The target was a GGDEF domain-containing protein.

Target sequence: MVTHSYPNKPLDWSGALQRRVFLDEAVTEFRKFQRYGHPFAFLILDIDEWQAFSQRTAPQIAETVLKQLVTALTQMLREHDRIGRLGSDEFGVLLLETDRQAALRTAERIRQDCAALVFSLGEQDYTLTLSIGGSLPRVEDSSFEKVFLRADQALQRAKQNGRNRVELE

Starting nanobody, numbered sequentially along the chain: QVQLVESGGGLVQPGGSLRLSCAASGSISSLNLLGWYRQAPGEQRESVASMTSSGGTRYADSVKGRFTISRDNAKNTVALQMNSLKPEDTAVYYCHAILIPNRRVSDYWGQGTQVTVSS

The predicted pose of the binder on its target:
Amino acid sequence: MVTHSYPNKPLDWSGALQRRVFLDEAVTEFRKFQRYGHPFAFLILDIDEWQAFSQRTAPQIAETVLKQLVTALTQMLREHDRIGRLGSDEFGVLLLETDRQAALRTAERIRQDCAALVFSLGEQDYTLTLSIGGSLPRVEDSSFEKVFLRADQALQRAKQNGRNRVELE
Amino acid sequence: QVQLVESGGGLVQPGGSLRLSCAASGSISSLNLLGWYRQAPGEQRESVASMTSSGGTRYADSVKGRFTISRDNAKNTVALQMNSLKPEDTAVYYCHAILIPNRRVSDYWGQGTQVTVSS
Repeated sequence: MVTHSYPNKPLDWSGALQRRVFLDEAVTEFRKFQRYGHPFAFLILDIDEWQAFSQRTAPQIAETVLKQLVTALTQMLREHDRIGRLGSDEFGVLLLETDRQAALRTAERIRQDCAALVFSLGEQDYTLTLSIGGSLPRVEDSSFEKVFLRADQALQRAKQNGRNRVELE
Repeated sequence: QVQLVESGGGLVQPGGSLRLSCAASGSISSLNLLGWYRQAPGEQRESVASMTSSGGTRYADSVKGRFTISRDNAKNTVALQMNSLKPEDTAVYYCHAILIPNRRVSDYWGQGTQVTVSS
């Protein structure tokens, strides 16, 4: 049973977990990996061309699209998975109990499903794509920050290689 | 299609409490972001509280500690418990949800319920 039992986990205004809360949960999952070997994957999702989009729309439109995007991303995830706000156009995802092969399949599904969505604001429709970088913890990692750095490097490769793509370390 | 219906508004004295309820057609657990907005006369509509299907919550700074959002999956409802009400809480309160029928992401709004906090 997926729980509603964690009352008052702080969200940011987009509906994703606040950065601090999300990163605390990531550190917790990393410690579970170190102690029990529970696999997880960490993804960084970056909205392609977001600065151009946000500059050509009213701030309220950009805000609504972000809320809609977070809602859609949450629906693509299991209830145990986590989504958090990392920056203005960046989101983190924790995929619990997930090995590398499953992480790649899930990340690619997220990319494809997002690209197929229409974001509707009354008479206006918008589409978005994501670049995704990911990584999994390794036994030799000294901290979650090593996982984060590899995911970020993978994300930069996704963007350099044409955006709208997944790279997994 | 989702329809949202608010109830529980009314007139209350400062310091009092009200409980708003929003009934949704369709499963409430499939609504990944559900929340309450309010609009005072001459003001823009503002977010008051929101909740995800996983139980994450957000509150406007002006209502933290006084308002609590909750959901009742058995009754397919979302509630806003409003305690320690102040005159500045006077507004029409709207239930809000985001749904994705047929890969189209859209906002849905209730018709609103009036809350008046006055001596």

All structures and outcomes here were computed, so a better or worse variant reflects a prediction about the interface, not a measured affinity.

Predicted affinity for the G55A variant, altered in CDR2, stayed about the same. The glycine had only skimmed target residues Y6 to K9, and the added methyl group settled against the target's Y6 to no evident benefit. The starting design remained the running best.

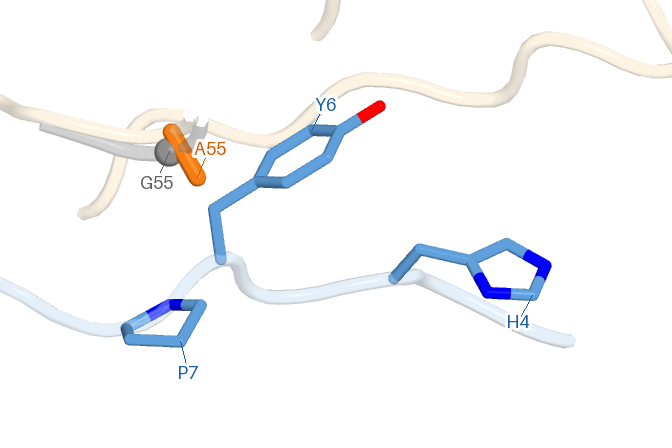
G55A, with the old residue in gray, the new one in orange and target residues H4, Y6 and P7 in blue. In every panel, a dashed line is a polar contact in that particular model; a bond that most other predictions lack is treated as absent in the text.

Given L33D in CDR1 and S106A in CDR3, the variant was expected to surpass the running best in binding. Where the leucine had hardly reached the target's T71, the aspartate lay against it and hydrogen-bonded to it. Binder position 106 stayed peripheral, and binder V105 lost a backbone hydrogen bond to target Q68. The new polar contact was a plausible cause, but neither substitution was tested alone. Both were carried forward.

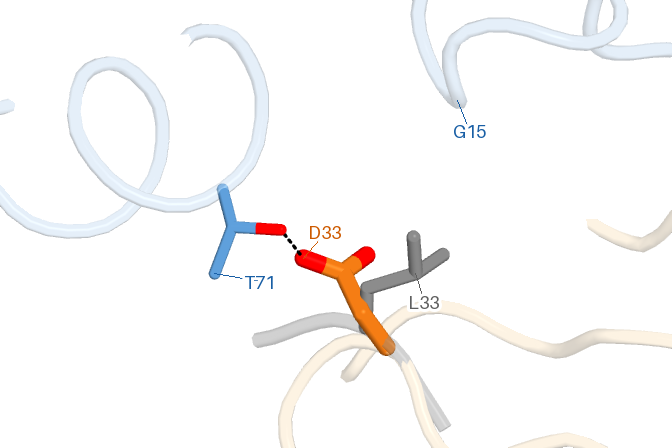
L33D beside target residues G15 and T71.

V105A, in CDR3, yielded a binder predicted to grip the target far less firmly than the running best. Alanine kept the backbone pairing with target V118 and S120 and the contact with Q68, but no longer reached L117 or F119. Binder D33 also let go of target T71. The valine's branches probably mattered because they covered that hydrophobic patch.

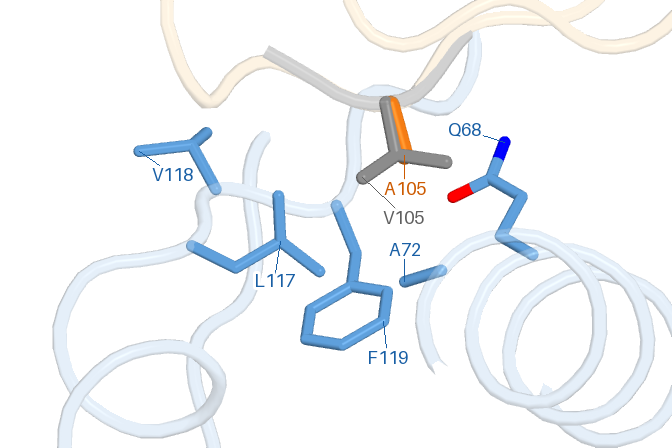
V105A among target residues Q68, A72, L117, V118 and F119.

Predicted affinity for the D33R variant went down. This CDR1 arginine traded the hydrogen bond to target T71 for bonds to the backbone of W13 and S14, and rested against the target's K67. Placing a positive charge beside a lysine may have cost more than those bonds returned.

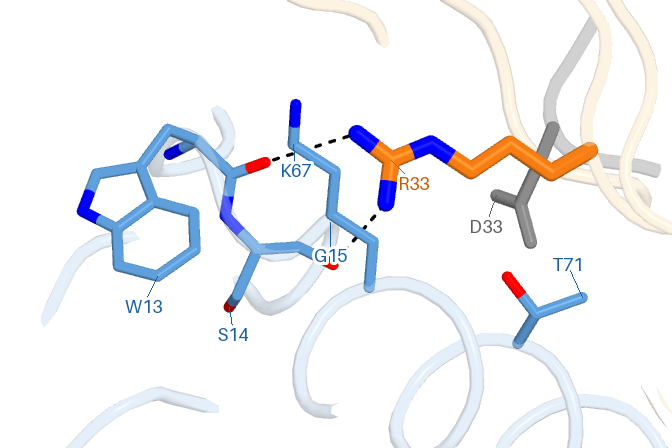
D33R with target residues W13, S14, K67 and T71.

With I98K in CDR3, the variant was expected to fall far short of the running best in binding. The isoleucine had lain across K67, Q68 and T71 on a target helix. The variant could not be placed reliably on the target, so its contacts were unknown, though burying a charge so near K67 would likely be costly.

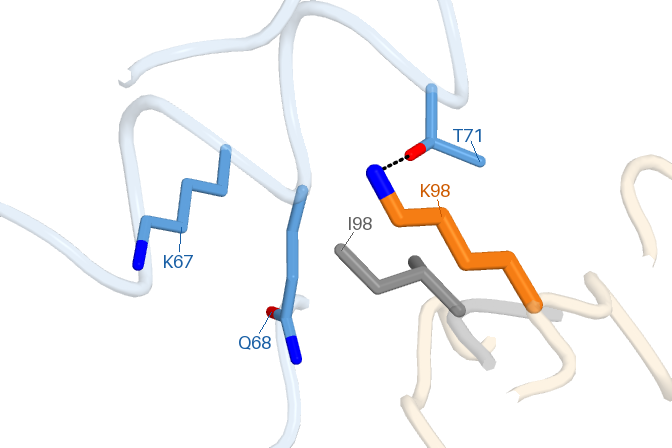
I98K and target residues K67, Q68 and T71.

Pairing R58Y in CDR2 with I98S in CDR3 gave a binder modelled to hold the target less firmly than the running best. The tyrosine added target D12 to the arginine's contact with W13. The serine, however, kept only T71 of the isoleucine's partners on the target helix, and binder D33 lost its hold on that threonine. Thinner packing on the helix could explain the decline, though the pair left the cause open. Neither substitution was kept.

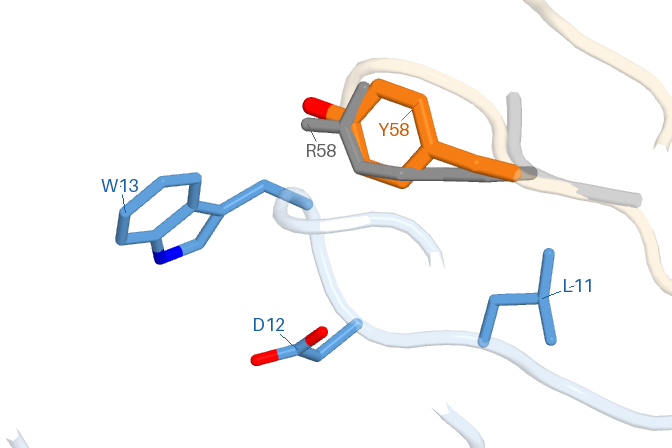
R58Y next to target residues L11, D12 and W13.

Computed affinity for the G55S variant was essentially unchanged. In place of the glycine's glancing contacts, this CDR2 serine paired its backbone with that of target K9, while binder R58 spread onto target L11 and D12. The extra contacts brought no clear advantage, and glycine stayed.

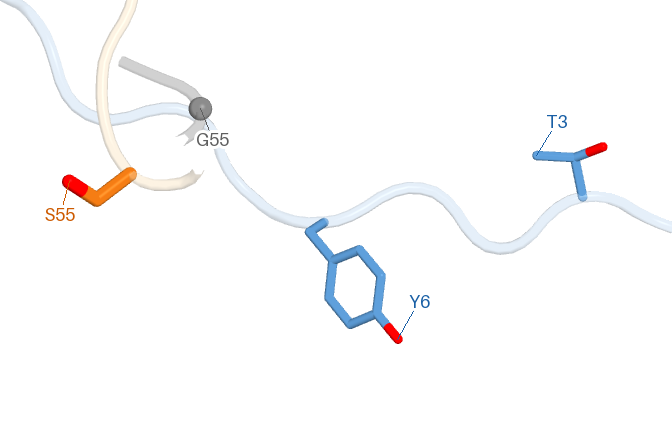
G55S near target residues T3 and Y6.

Given V105F in CDR3, the variant was expected to bind far more weakly than the running best. No trustworthy binding mode emerged. The valine had fitted against target Q68, L117 and F119 with its backbone bonded to V118 and S120, and a phenyl ring may have been too bulky for that arrangement. Together with the alanine result, this suggested a site selective for size.

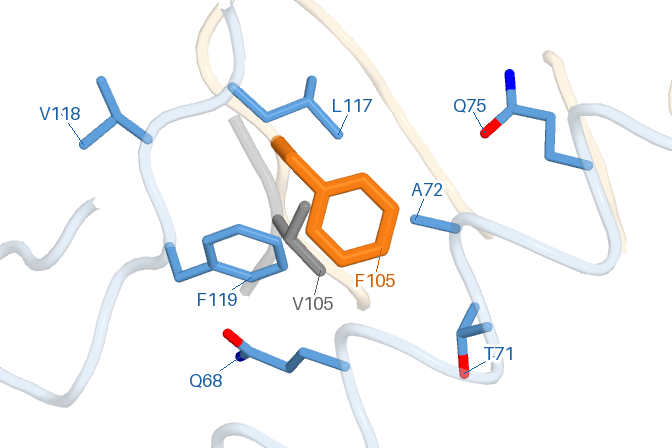
V105F amid target residues including Q68, L117, V118 and F119.

S53I, in CDR2, produced a binder predicted to grip about as firmly as the running best. The serine had merely grazed target T3, and the isoleucine found no lasting partner, so the position seemed to lie outside the working interface. The substitution was not retained.

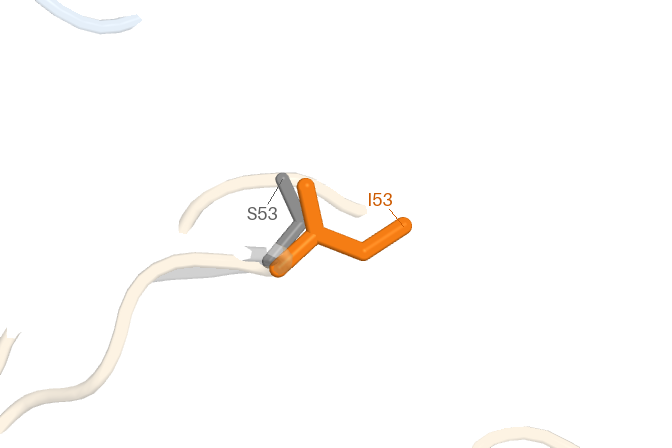
S53I, with no target residue close enough to be drawn.

Predicted affinity went up for the variant carrying R58Y alone. Whereas the CDR2 arginine had leaned only on target W13, the tyrosine covered L11, D12 and W13, a loop surface that probably suited a broad, flat ring. Binder framework residue Q44 gained a hydrogen bond to target Q60 and binder T57 met target N8, although binder D33 parted from target T71. R58Y joined the running best, and its result pointed to I98S as the liability in the earlier pair.

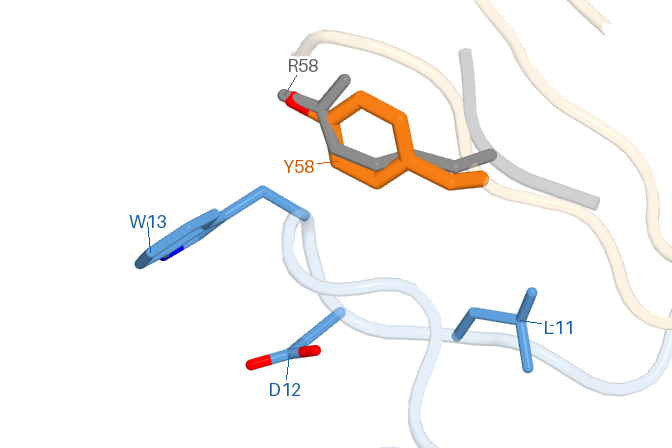
R58Y with target loop residues L11, D12 and W13.

With M51Q in CDR2, the variant was expected to roughly equal the running best in binding. The methionine had just brushed target N8, and the glutamine made no persistent contact. Binder T57 stopped resting on N8 at no apparent cost, and methionine was kept.

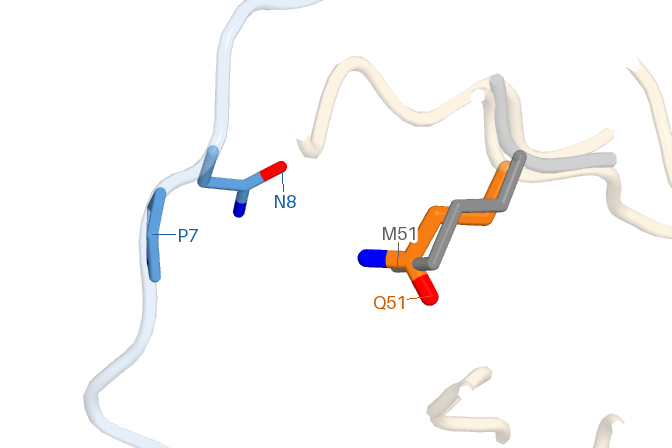
M51Q near target residues P7 and N8.

G56K, also in CDR2, yielded a binder with a weaker predicted grip than the running best. The glycine had sat lightly by target K9 and L11. The lysine reached L11 and L17 but brought its charge close to the target's R82, and binder T57 lost its backbone bond to K9. Repulsion and the disturbed pairing probably outweighed the added packing.

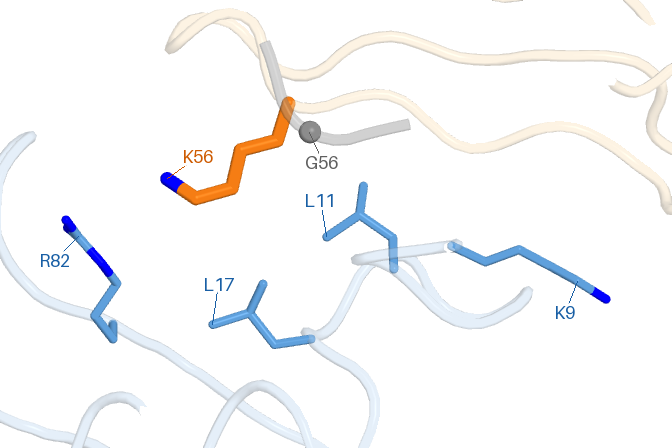
G56K among target residues K9, L11, L17 and R82.

Predicted affinity for the variant combining Y58M in CDR2 and D107Y in CDR3 dropped sharply. It gave up both the ring that had covered target L11, D12 and W13 and the carboxylate that had hydrogen-bonded to target Q68. No dependable complex was obtained, and the damage could not be assigned to either substitution.

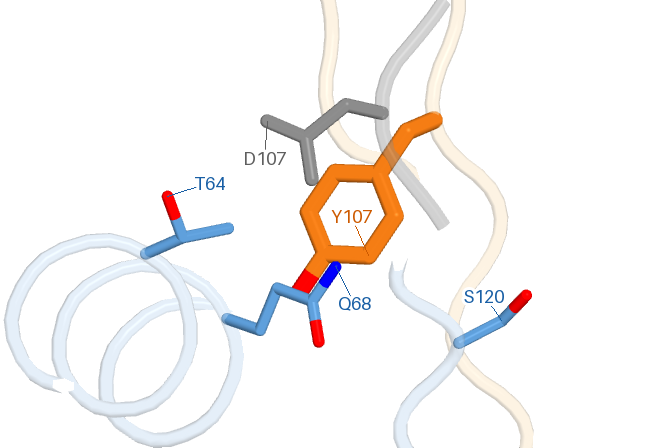
D107Y, with the variant laid onto the earlier design's pose, beside target residues T64, Q68 and S120.

Given Y58K in CDR2, the variant was expected to fall far below the running best in binding. The lysine still touched target L11, D12 and W13, while binder Q44 lost target Q60 and binder D33 regained target T71. These contacts did not readily explain so large a drop. A slender, charged chain may simply have been a poor replacement for an aromatic face.

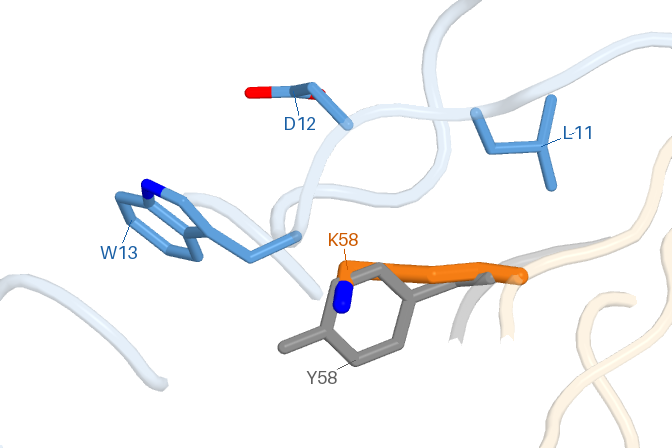
Y58K alongside target residues L11, D12 and W13.

S54I in CDR2 together with D107Q in CDR3 made a binder modelled to grip less firmly than the running best. The isoleucine reached target T74, where the serine had lacked a stable partner, and the glutamine lay against target T64 instead of hydrogen-bonding to Q68. Binder D33 gained a salt bridge to target K67, but framework Y37 lost its hydrogen bond to that lysine. The lost bonds may have tipped the balance, though neither substitution was isolated.

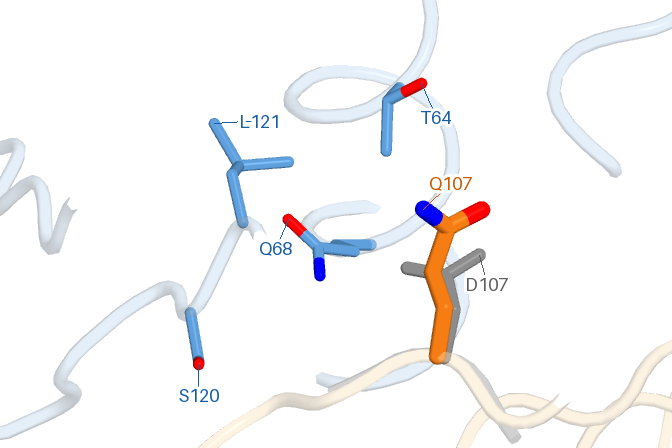
D107Q with target residues T64, Q68, S120 and L121.

Computed affinity for the G56D variant rose. Unlike the glycine, this CDR2 aspartate nestled against target K9 and L11 and hydrogen-bonded to the K9 backbone. In CDR1, N32 and D33 also settled onto target T74 and T71, respectively. Since lysine had done harm at the same position, the surroundings of target K9 and R82 appeared to favor a negative charge. G56D was carried forward.

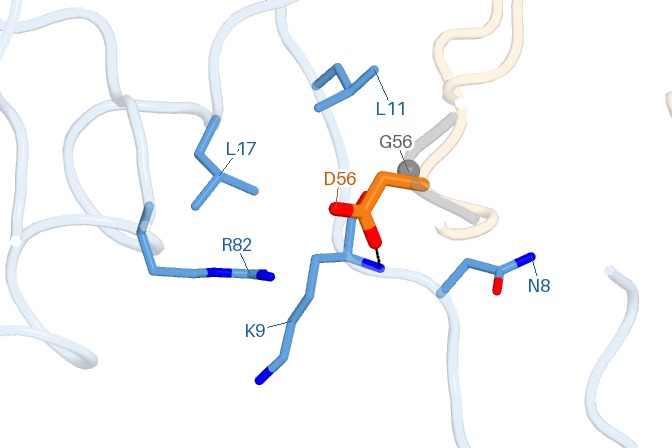
G56D among target residues N8, K9, L11, L17 and R82.

With Y58N in CDR2 and A106T in CDR3, the variant was expected to trail the running best in binding by a wide margin. The asparagine kept target L11 but lost D12 and W13, and binder T57 lost its backbone bond to target K9. The threonine remained as marginal as the alanine had been. Removal of the ring was the likelier cause, although the pair could not establish that.

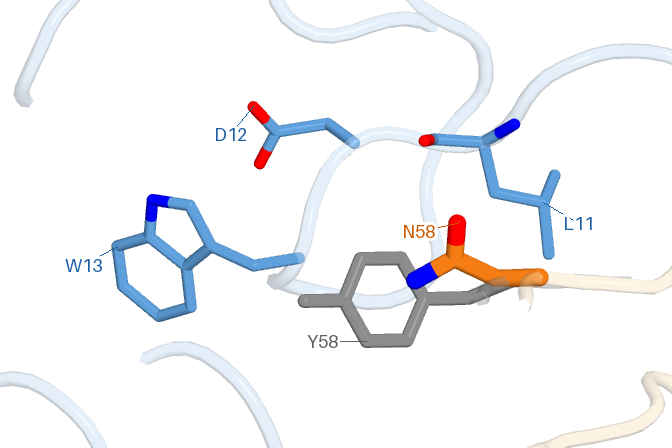
Y58N beside target residues L11, D12 and W13.

The best design overall carried L33D, G56D, R58Y and S106A. It was predicted to bind far better than the starting nanobody, and its interface was modelled with confidence.

Final sequence: QVQLVESGGGLVQPGGSLRLSCAASGSISSLNDLGWYRQAPGEQRESVASMTSSGDTYYADSVKGRFTISRDNAKNTVALQMNSLKPEDTAVYYCHAILIPNRRVADYWGQGTQVTVSS

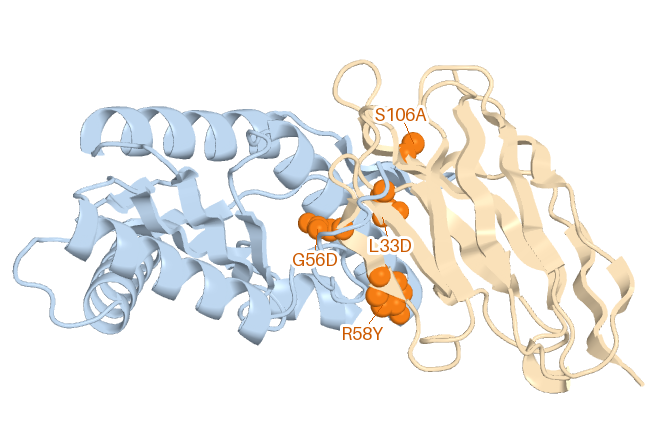
The whole final complex, with the target in pale blue, the binder in pale orange and the side chains that differ from the start as orange spheres.

Taken together, the predictions favored a binder anchored by backbone pairing in two places: CDR3 residues R103 and V105 along the target strand from V118 to S120, and CDR2 residue T57 along target K9 and L11. In CDR3, they favored a compact, branched hydrophobe at 105, with valine fitting target L117 and F119, and isoleucine at 98 to span K67, Q68 and T71 on the target helix. Aspartate at 107, bonded to target Q68, seemed worth keeping, although it was only ever replaced alongside another substitution.

In CDR2, the predictions preferred an aromatic ring at 58 over target L11, D12 and W13, and a small acidic side chain at 56 beside target K9. In CDR1, aspartate appeared to suit position 33, where in the final model it touched target T71 and formed a salt bridge with K67. The substitutions tried at binder positions 51, 53 and 55 made little difference. The changes to avoid, by these predictions, were shrinking or enlarging V105, shortening I98, removing the ring at 58, and placing a positive charge at binder position 33, 56, 58 or 98.